User: How does this starting nanobody sit on its target, 50S ribosomal protein L18 from Auxenochlorella protothecoides?

Target: MAGLQKVRPYQLQLFFSNKYAYAQIWKVSGDKHTVAAAASTIEKGLQEGLESTSDKGACARVAQTLAERAQAAGIDTVSWQRKPRQRFHGKVAALVTGLKEAGIKMM

Nanobody: QVQLQESGGGLVQPGGSLRLSCAASGRTSSNDAMSWFRQAPGKEREFVAVAFWAGFASFYADSVQGRFTVSRDDAKNTVYLQMNSLKPEDTAVYYCAIEVERSRSSSSRYWGQGTQVTVSA

Model: Every structure and binding outcome here is computed, not measured. With chains numbered sequentially, the binder's CDR2 aromatics cover the target's strands around Phe15 and Tyr22, CDR3 meets its Asn18–Tyr20 loop, and framework phenylalanines rest on its Ile42. Each variant edits the incumbent, the best binder so far.

User: What happens with p.Ser106Glu and p.Ser107Leu?

Model: Both serines contact target Asn18, Ser106 through its backbone. Predicted binding is weaker, and no reliable pose emerges. Larger side chains may crowd this loop, though either edit could be responsible.

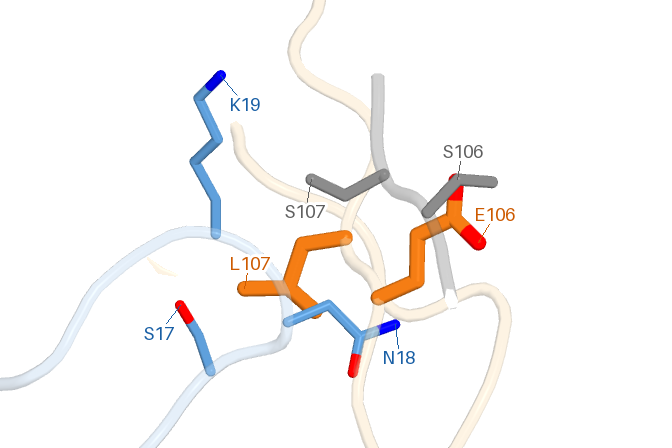
Edits p.Ser106Glu and p.Ser107Leu near target Ser17, Asn18 and Lys19, with old side chains gray, new ones orange and target residues blue. Here and below, any dashes link polar atoms that lie close in one sampled model; the description keeps to bonds found in a majority of the models.

User: And p.Gly55Ile?

Model: Gly55 grazes target Trp26. Predicted affinity decreases and placement becomes uncertain, perhaps because CDR2 needs glycine's flexibility or small size.

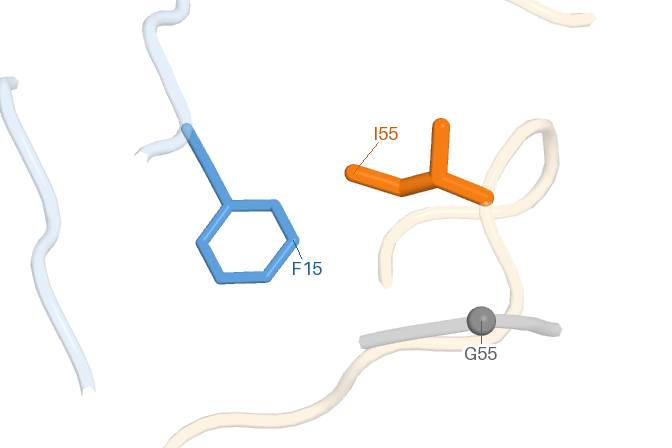
Edit p.Gly55Ile beside target Phe15.

User: What about p.Arg104Asn?

Model: Arg104 brushes target Asn18. Predicted binding is essentially unchanged, so the incumbent stays. Asn104 finds no lasting contact, and the pose shifts, trading some contacts for others. The arginine seems dispensable.

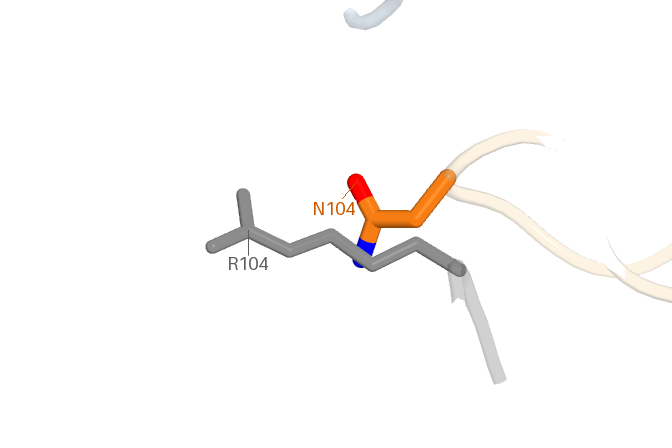
Edit p.Arg104Asn, with no target residue close enough to draw.

User: How does p.Ser58His fare?

Model: Ser58 lies at the edge of target Gln24. Predicted binding is weaker, without a dependable pose. The ring might disturb neighboring CDR2 contacts.

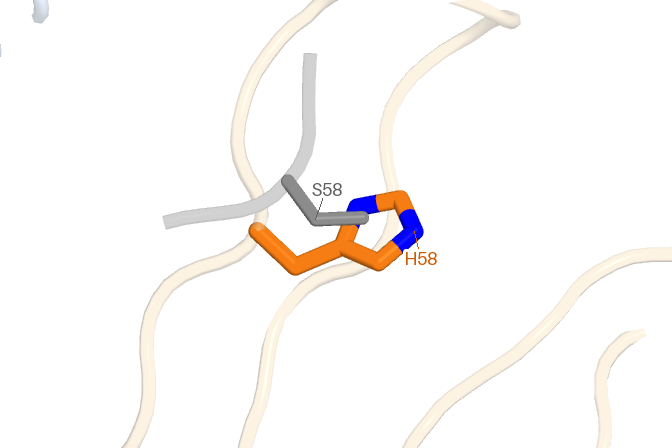
Edit p.Ser58His, with no target residue in range.

User: And p.Asn31Asp?

Model: Asn31 skims target Phe15. Predicted affinity decreases, leaving the pose unresolved. A negative charge may be unwelcome beside that nonpolar ring.

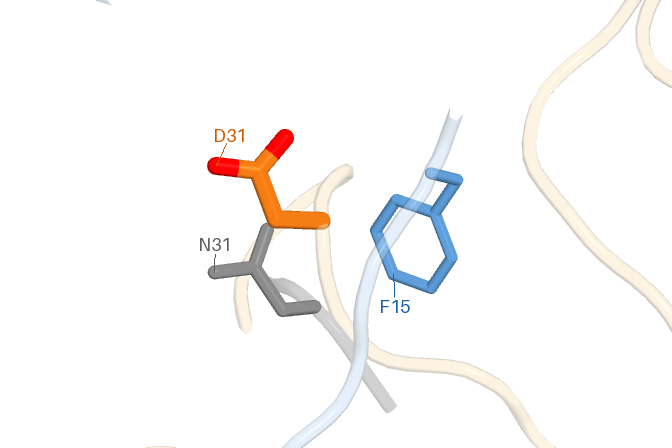
Edit p.Asn31Asp near target Phe15.

User: What does p.Arg109Glu do?

Model: Arg109 lies against target Tyr20 and hydrogen-bonds to it. Predicted binding is stronger, making this the incumbent. Glu109 forms a salt bridge with target Lys19, while binder Trp53 leaves target Phe15. An opposite charge probably suits the lysine better than another positive one.

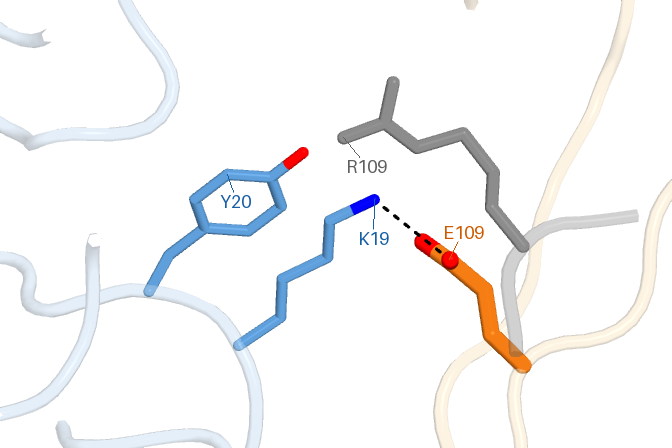
Edit p.Arg109Glu with target Lys19 and Tyr20.

User: How about p.Phe56Gly with p.Phe59Arg?

Model: Phe56 covers target Gln13 through Phe15, and Phe59 spans target Ala38 to Ser40, Ile42 and Glu43. Predicted affinity decreases sharply, and no credible pose remains. Losing both rings probably removes much of the packing, though their shares are inseparable.

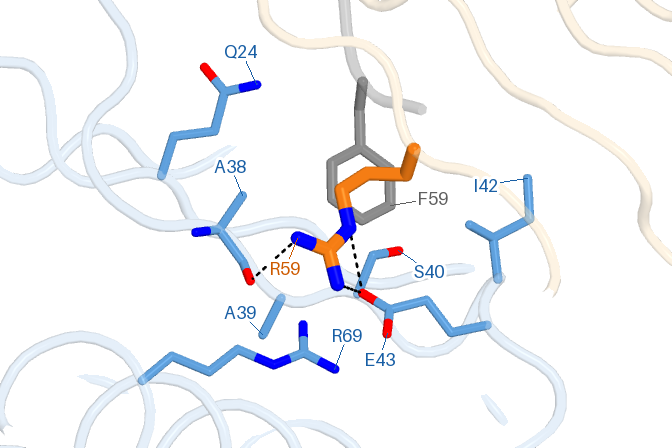
Edit p.Phe59Arg among target Ala38, Ser40, Ile42 and Glu43.

User: And p.Val100Ile with p.Ser108Ile?

Model: Neither original residue holds a target contact. Predicted affinity increases, and both edits join the incumbent. Ile100 hydrogen-bonds through its backbone to target Asn18, Ile108 leans on target Lys19, and binder Ala33 and Trp53 meet target Phe15, although some framework contacts disappear. The pair may steady CDR3 and cover the lysine's hydrocarbon stem; neither earns credit alone.

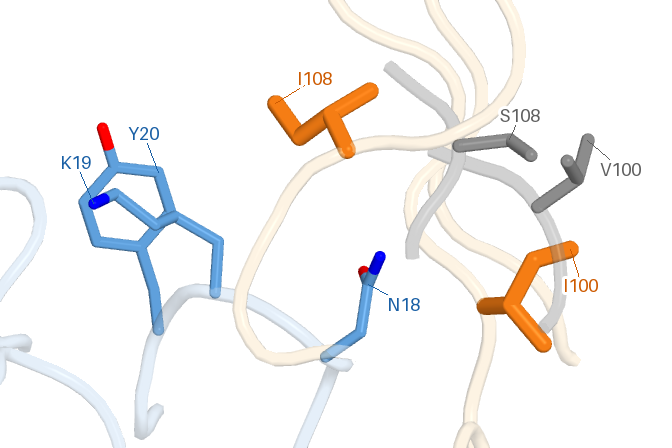
Edits p.Val100Ile and p.Ser108Ile by target Asn18, Lys19 and Tyr20.

User: What follows from p.Ser105Asp?

Model: Ser105 only brushes target Asn18. Predicted binding is weaker. Asp105 reaches target Lys91, but binder Ile100 loses its backbone-to-backbone bond with Asn18, and binder Glu99 its packing on target Tyr20 and Tyr22. The new contact may pull CDR3 out of position.

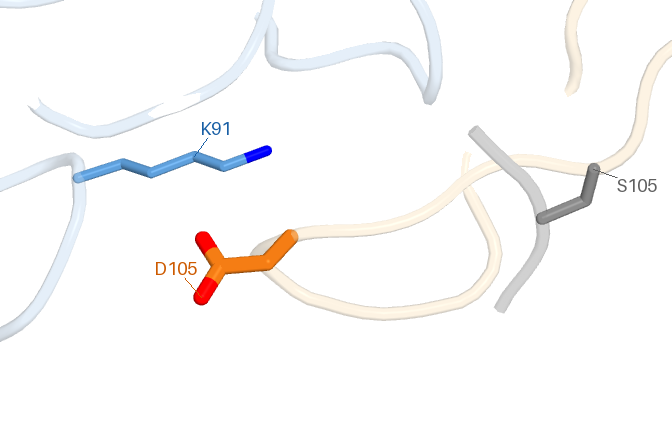
Edit p.Ser105Asp with target Lys91.

User: What about p.Val50Phe?

Model: Val50 lightly touches target Tyr22. A large decrease in predicted affinity follows, with no trustworthy pose. The space probably suits a compact side chain.

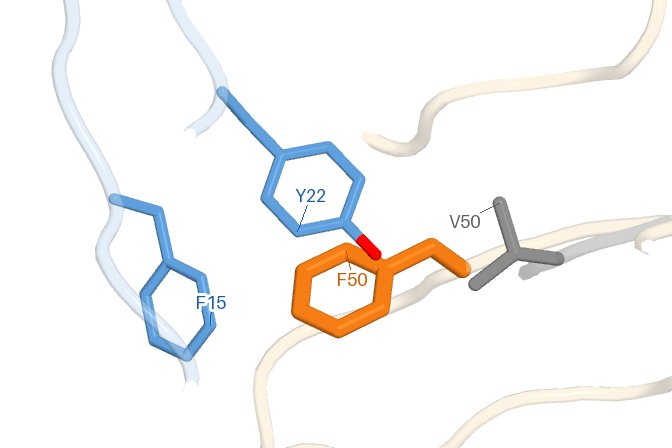
Edit p.Val50Phe near target Phe15 and Tyr22.

User: And p.Glu101Arg with p.Arg102Val?

Model: Glu101 rests on target Phe15, and Arg102 grazes target Phe16. Predicted binding is much weaker. Arg101 still meets Phe15 and Val102 gains a backbone bond to Phe16, but binder Ile108 leaves target Lys19. These contacts do not explain so large a drop.

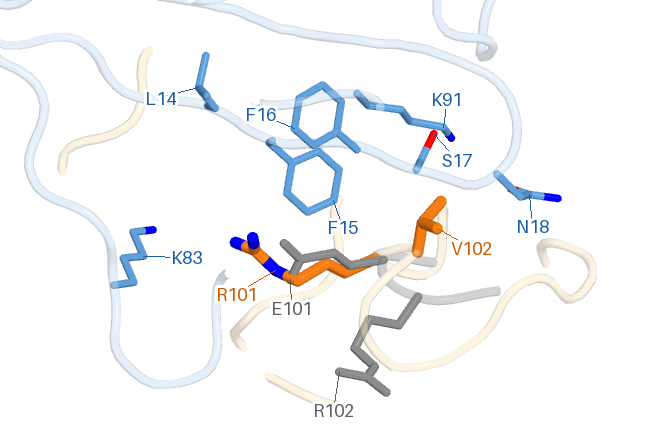
Edits p.Glu101Arg and p.Arg102Val along target Phe15, Phe16, Ser17 and Asn18.

User: How does p.Ser106Tyr compare?

Model: Ser106 now skims target Asn18, Lys19 and Ser54. Predicted affinity decreases. Tyr106 bonds to Asn18 through its backbone and framework contacts return, but CDR1 and CDR2 lose contacts with target Phe15, His33 and Val35. The added bulk may tilt the binder.

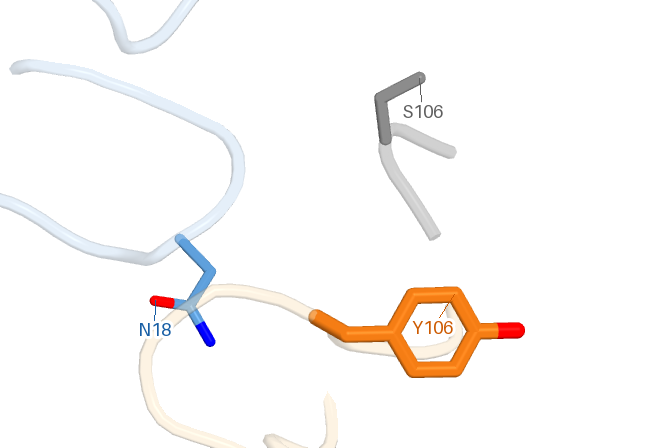
Edit p.Ser106Tyr beside target Asn18.

User: And p.Ser107Gln?

Model: Ser107's backbone hydrogen-bonds to target Asn18. Predicted affinity holds about level, so serine stays. Gln107 keeps that bond, which plausibly depends little on the side chain.

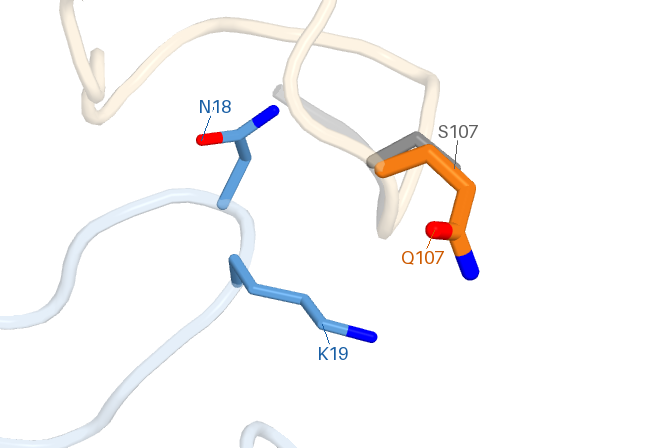
Edit p.Ser107Gln near target Asn18 and Lys19.

User: What about p.Phe56Gln with p.Ile100Tyr?

Model: Phe56 covers target Gln13 through Phe15, Tyr22 and Gln24, while Ile100 bonds to target Asn18. For this variant, predicted binding is weaker. Tyr100 preserves the backbone bonds, but Gln56 merely grazes target Lys83, and binder Ala57 loses its bond to Gln24. Lost aromatic packing is the likelier cause, though neither edit is isolated.

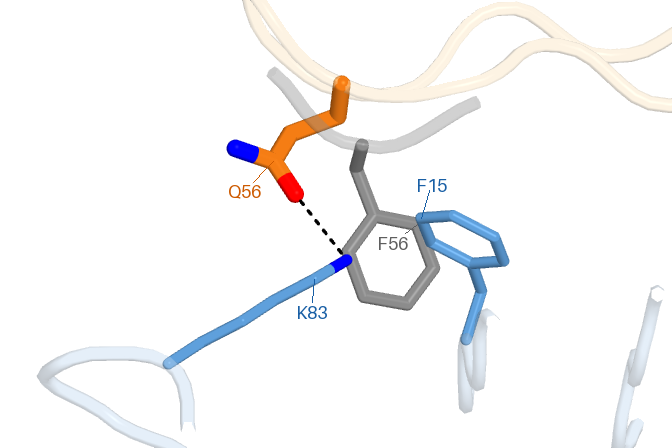
Edit p.Phe56Gln with target Phe15 and Lys83.

User: What does p.Trp53Gly do?

Model: Trp53 lies against target Phe15. Predicted affinity increases, and this becomes the incumbent. Gly53 makes no lasting contact and some CDR2 contacts vanish, but binder Val50 settles on target Tyr22 and binder Ser105's backbone bonds to target Asn18. Removing the large ring may let the loops seat better.

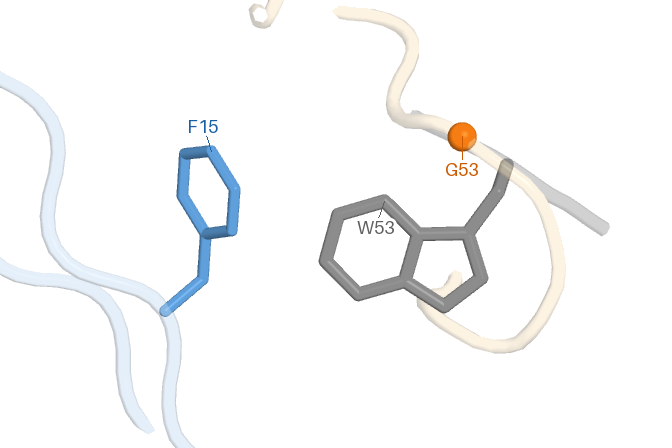
Edit p.Trp53Gly beside target Phe15.

User: And p.Phe52Ile?

Model: Phe52 contacts target Phe15 and Tyr22. Predicted binding is weaker. Ile52 reaches both, but binder Phe56 loses Tyr22. A flat ring probably organizes this aromatic cluster better than a branched chain.

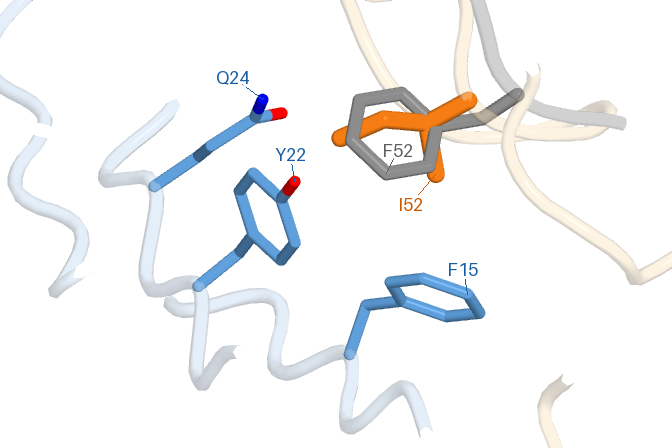
Edit p.Phe52Ile among target Phe15, Tyr22 and Gln24.

User: How about p.Asn31Thr?

Model: Asn31 now grazes target Phe15 and Arg85. Predicted binding is effectively unchanged, and the incumbent stands. Thr31 makes the same faint contacts. Given the aspartate result, this position seems to prefer neutrality.

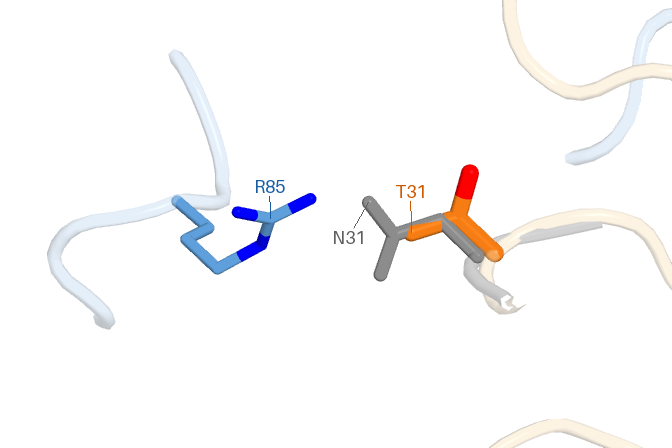
Edit p.Asn31Thr near target Arg85.

User: And p.Val50Leu with p.Ser106Arg?

Model: Val50 sits on target Tyr22, while Ser106 skims target Asn18, Lys19 and Ser54. Predicted affinity decreases steeply. Leu50 keeps Tyr22 and Arg106's backbone bonds to Asn18, but binder Ala33, Phe56 and Glu99 lose packing on target Phe15, Tyr22 and Ser17, respectively. Enlarging either position alone also lowered predicted affinity, so both edits may contribute.

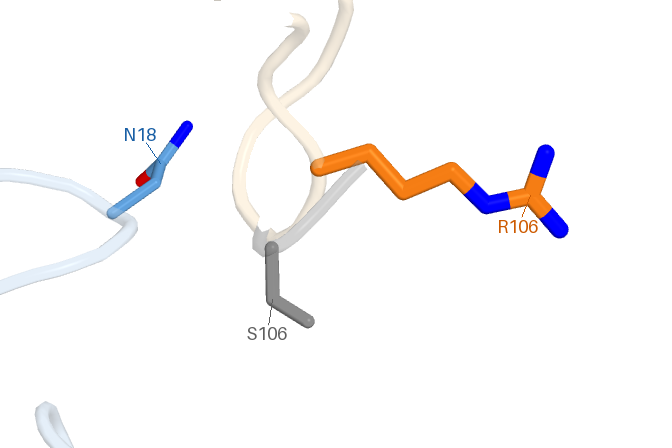
Edit p.Ser106Arg beside target Asn18.

User: Which design comes out best?

Model: The incumbent carries p.Trp53Gly, p.Val100Ile, p.Ser108Ile and p.Arg109Glu. Its predicted binding is much stronger than the starting design's, with a confidently modelled interface.

Sequence: QVQLQESGGGLVQPGGSLRLSCAASGRTSSNDAMSWFRQAPGKEREFVAVAFGAGFASFYADSVQGRFTVSRDDAKNTVYLQMNSLKPEDTAVYYCAIEIERSRSSSIEYWGQGTQVTVSA

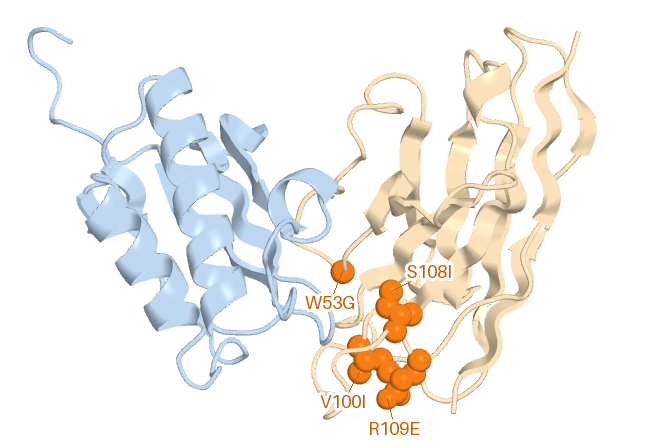
The final complex, target pale blue and binder pale orange, with side chains that differ from the start as orange spheres.

User: What does this target want from a binder?

Model: The predictions favor aromatic rings at binder positions 52 and 56 against target Phe15 and Tyr22, with Phe59 and Phe47 covering target Ile42, although only Phe52 is tested alone. Around them, small residues do best: Val50, Gly53, Gly55 and Ser58.

In CDR3, they favor backbone bonds from positions 100, 105 and 107 to target Asn18, with the isoleucine pair at 100 and 108, the latter against target Lys19. Binder Glu99 hydrogen-bonds to target Ser17 and Tyr22, and binder Glu101 pairs with target Arg85. Glutamate is preferred over arginine at 109, though its salt bridge does not persist in the final model.

They disfavor added bulk at 50, 55, 58 and 106, aspartate at 31 or 105, and stripping the rings from 52, 56 and 59. A new contact is no guarantee of stronger predicted binding when it displaces existing ones.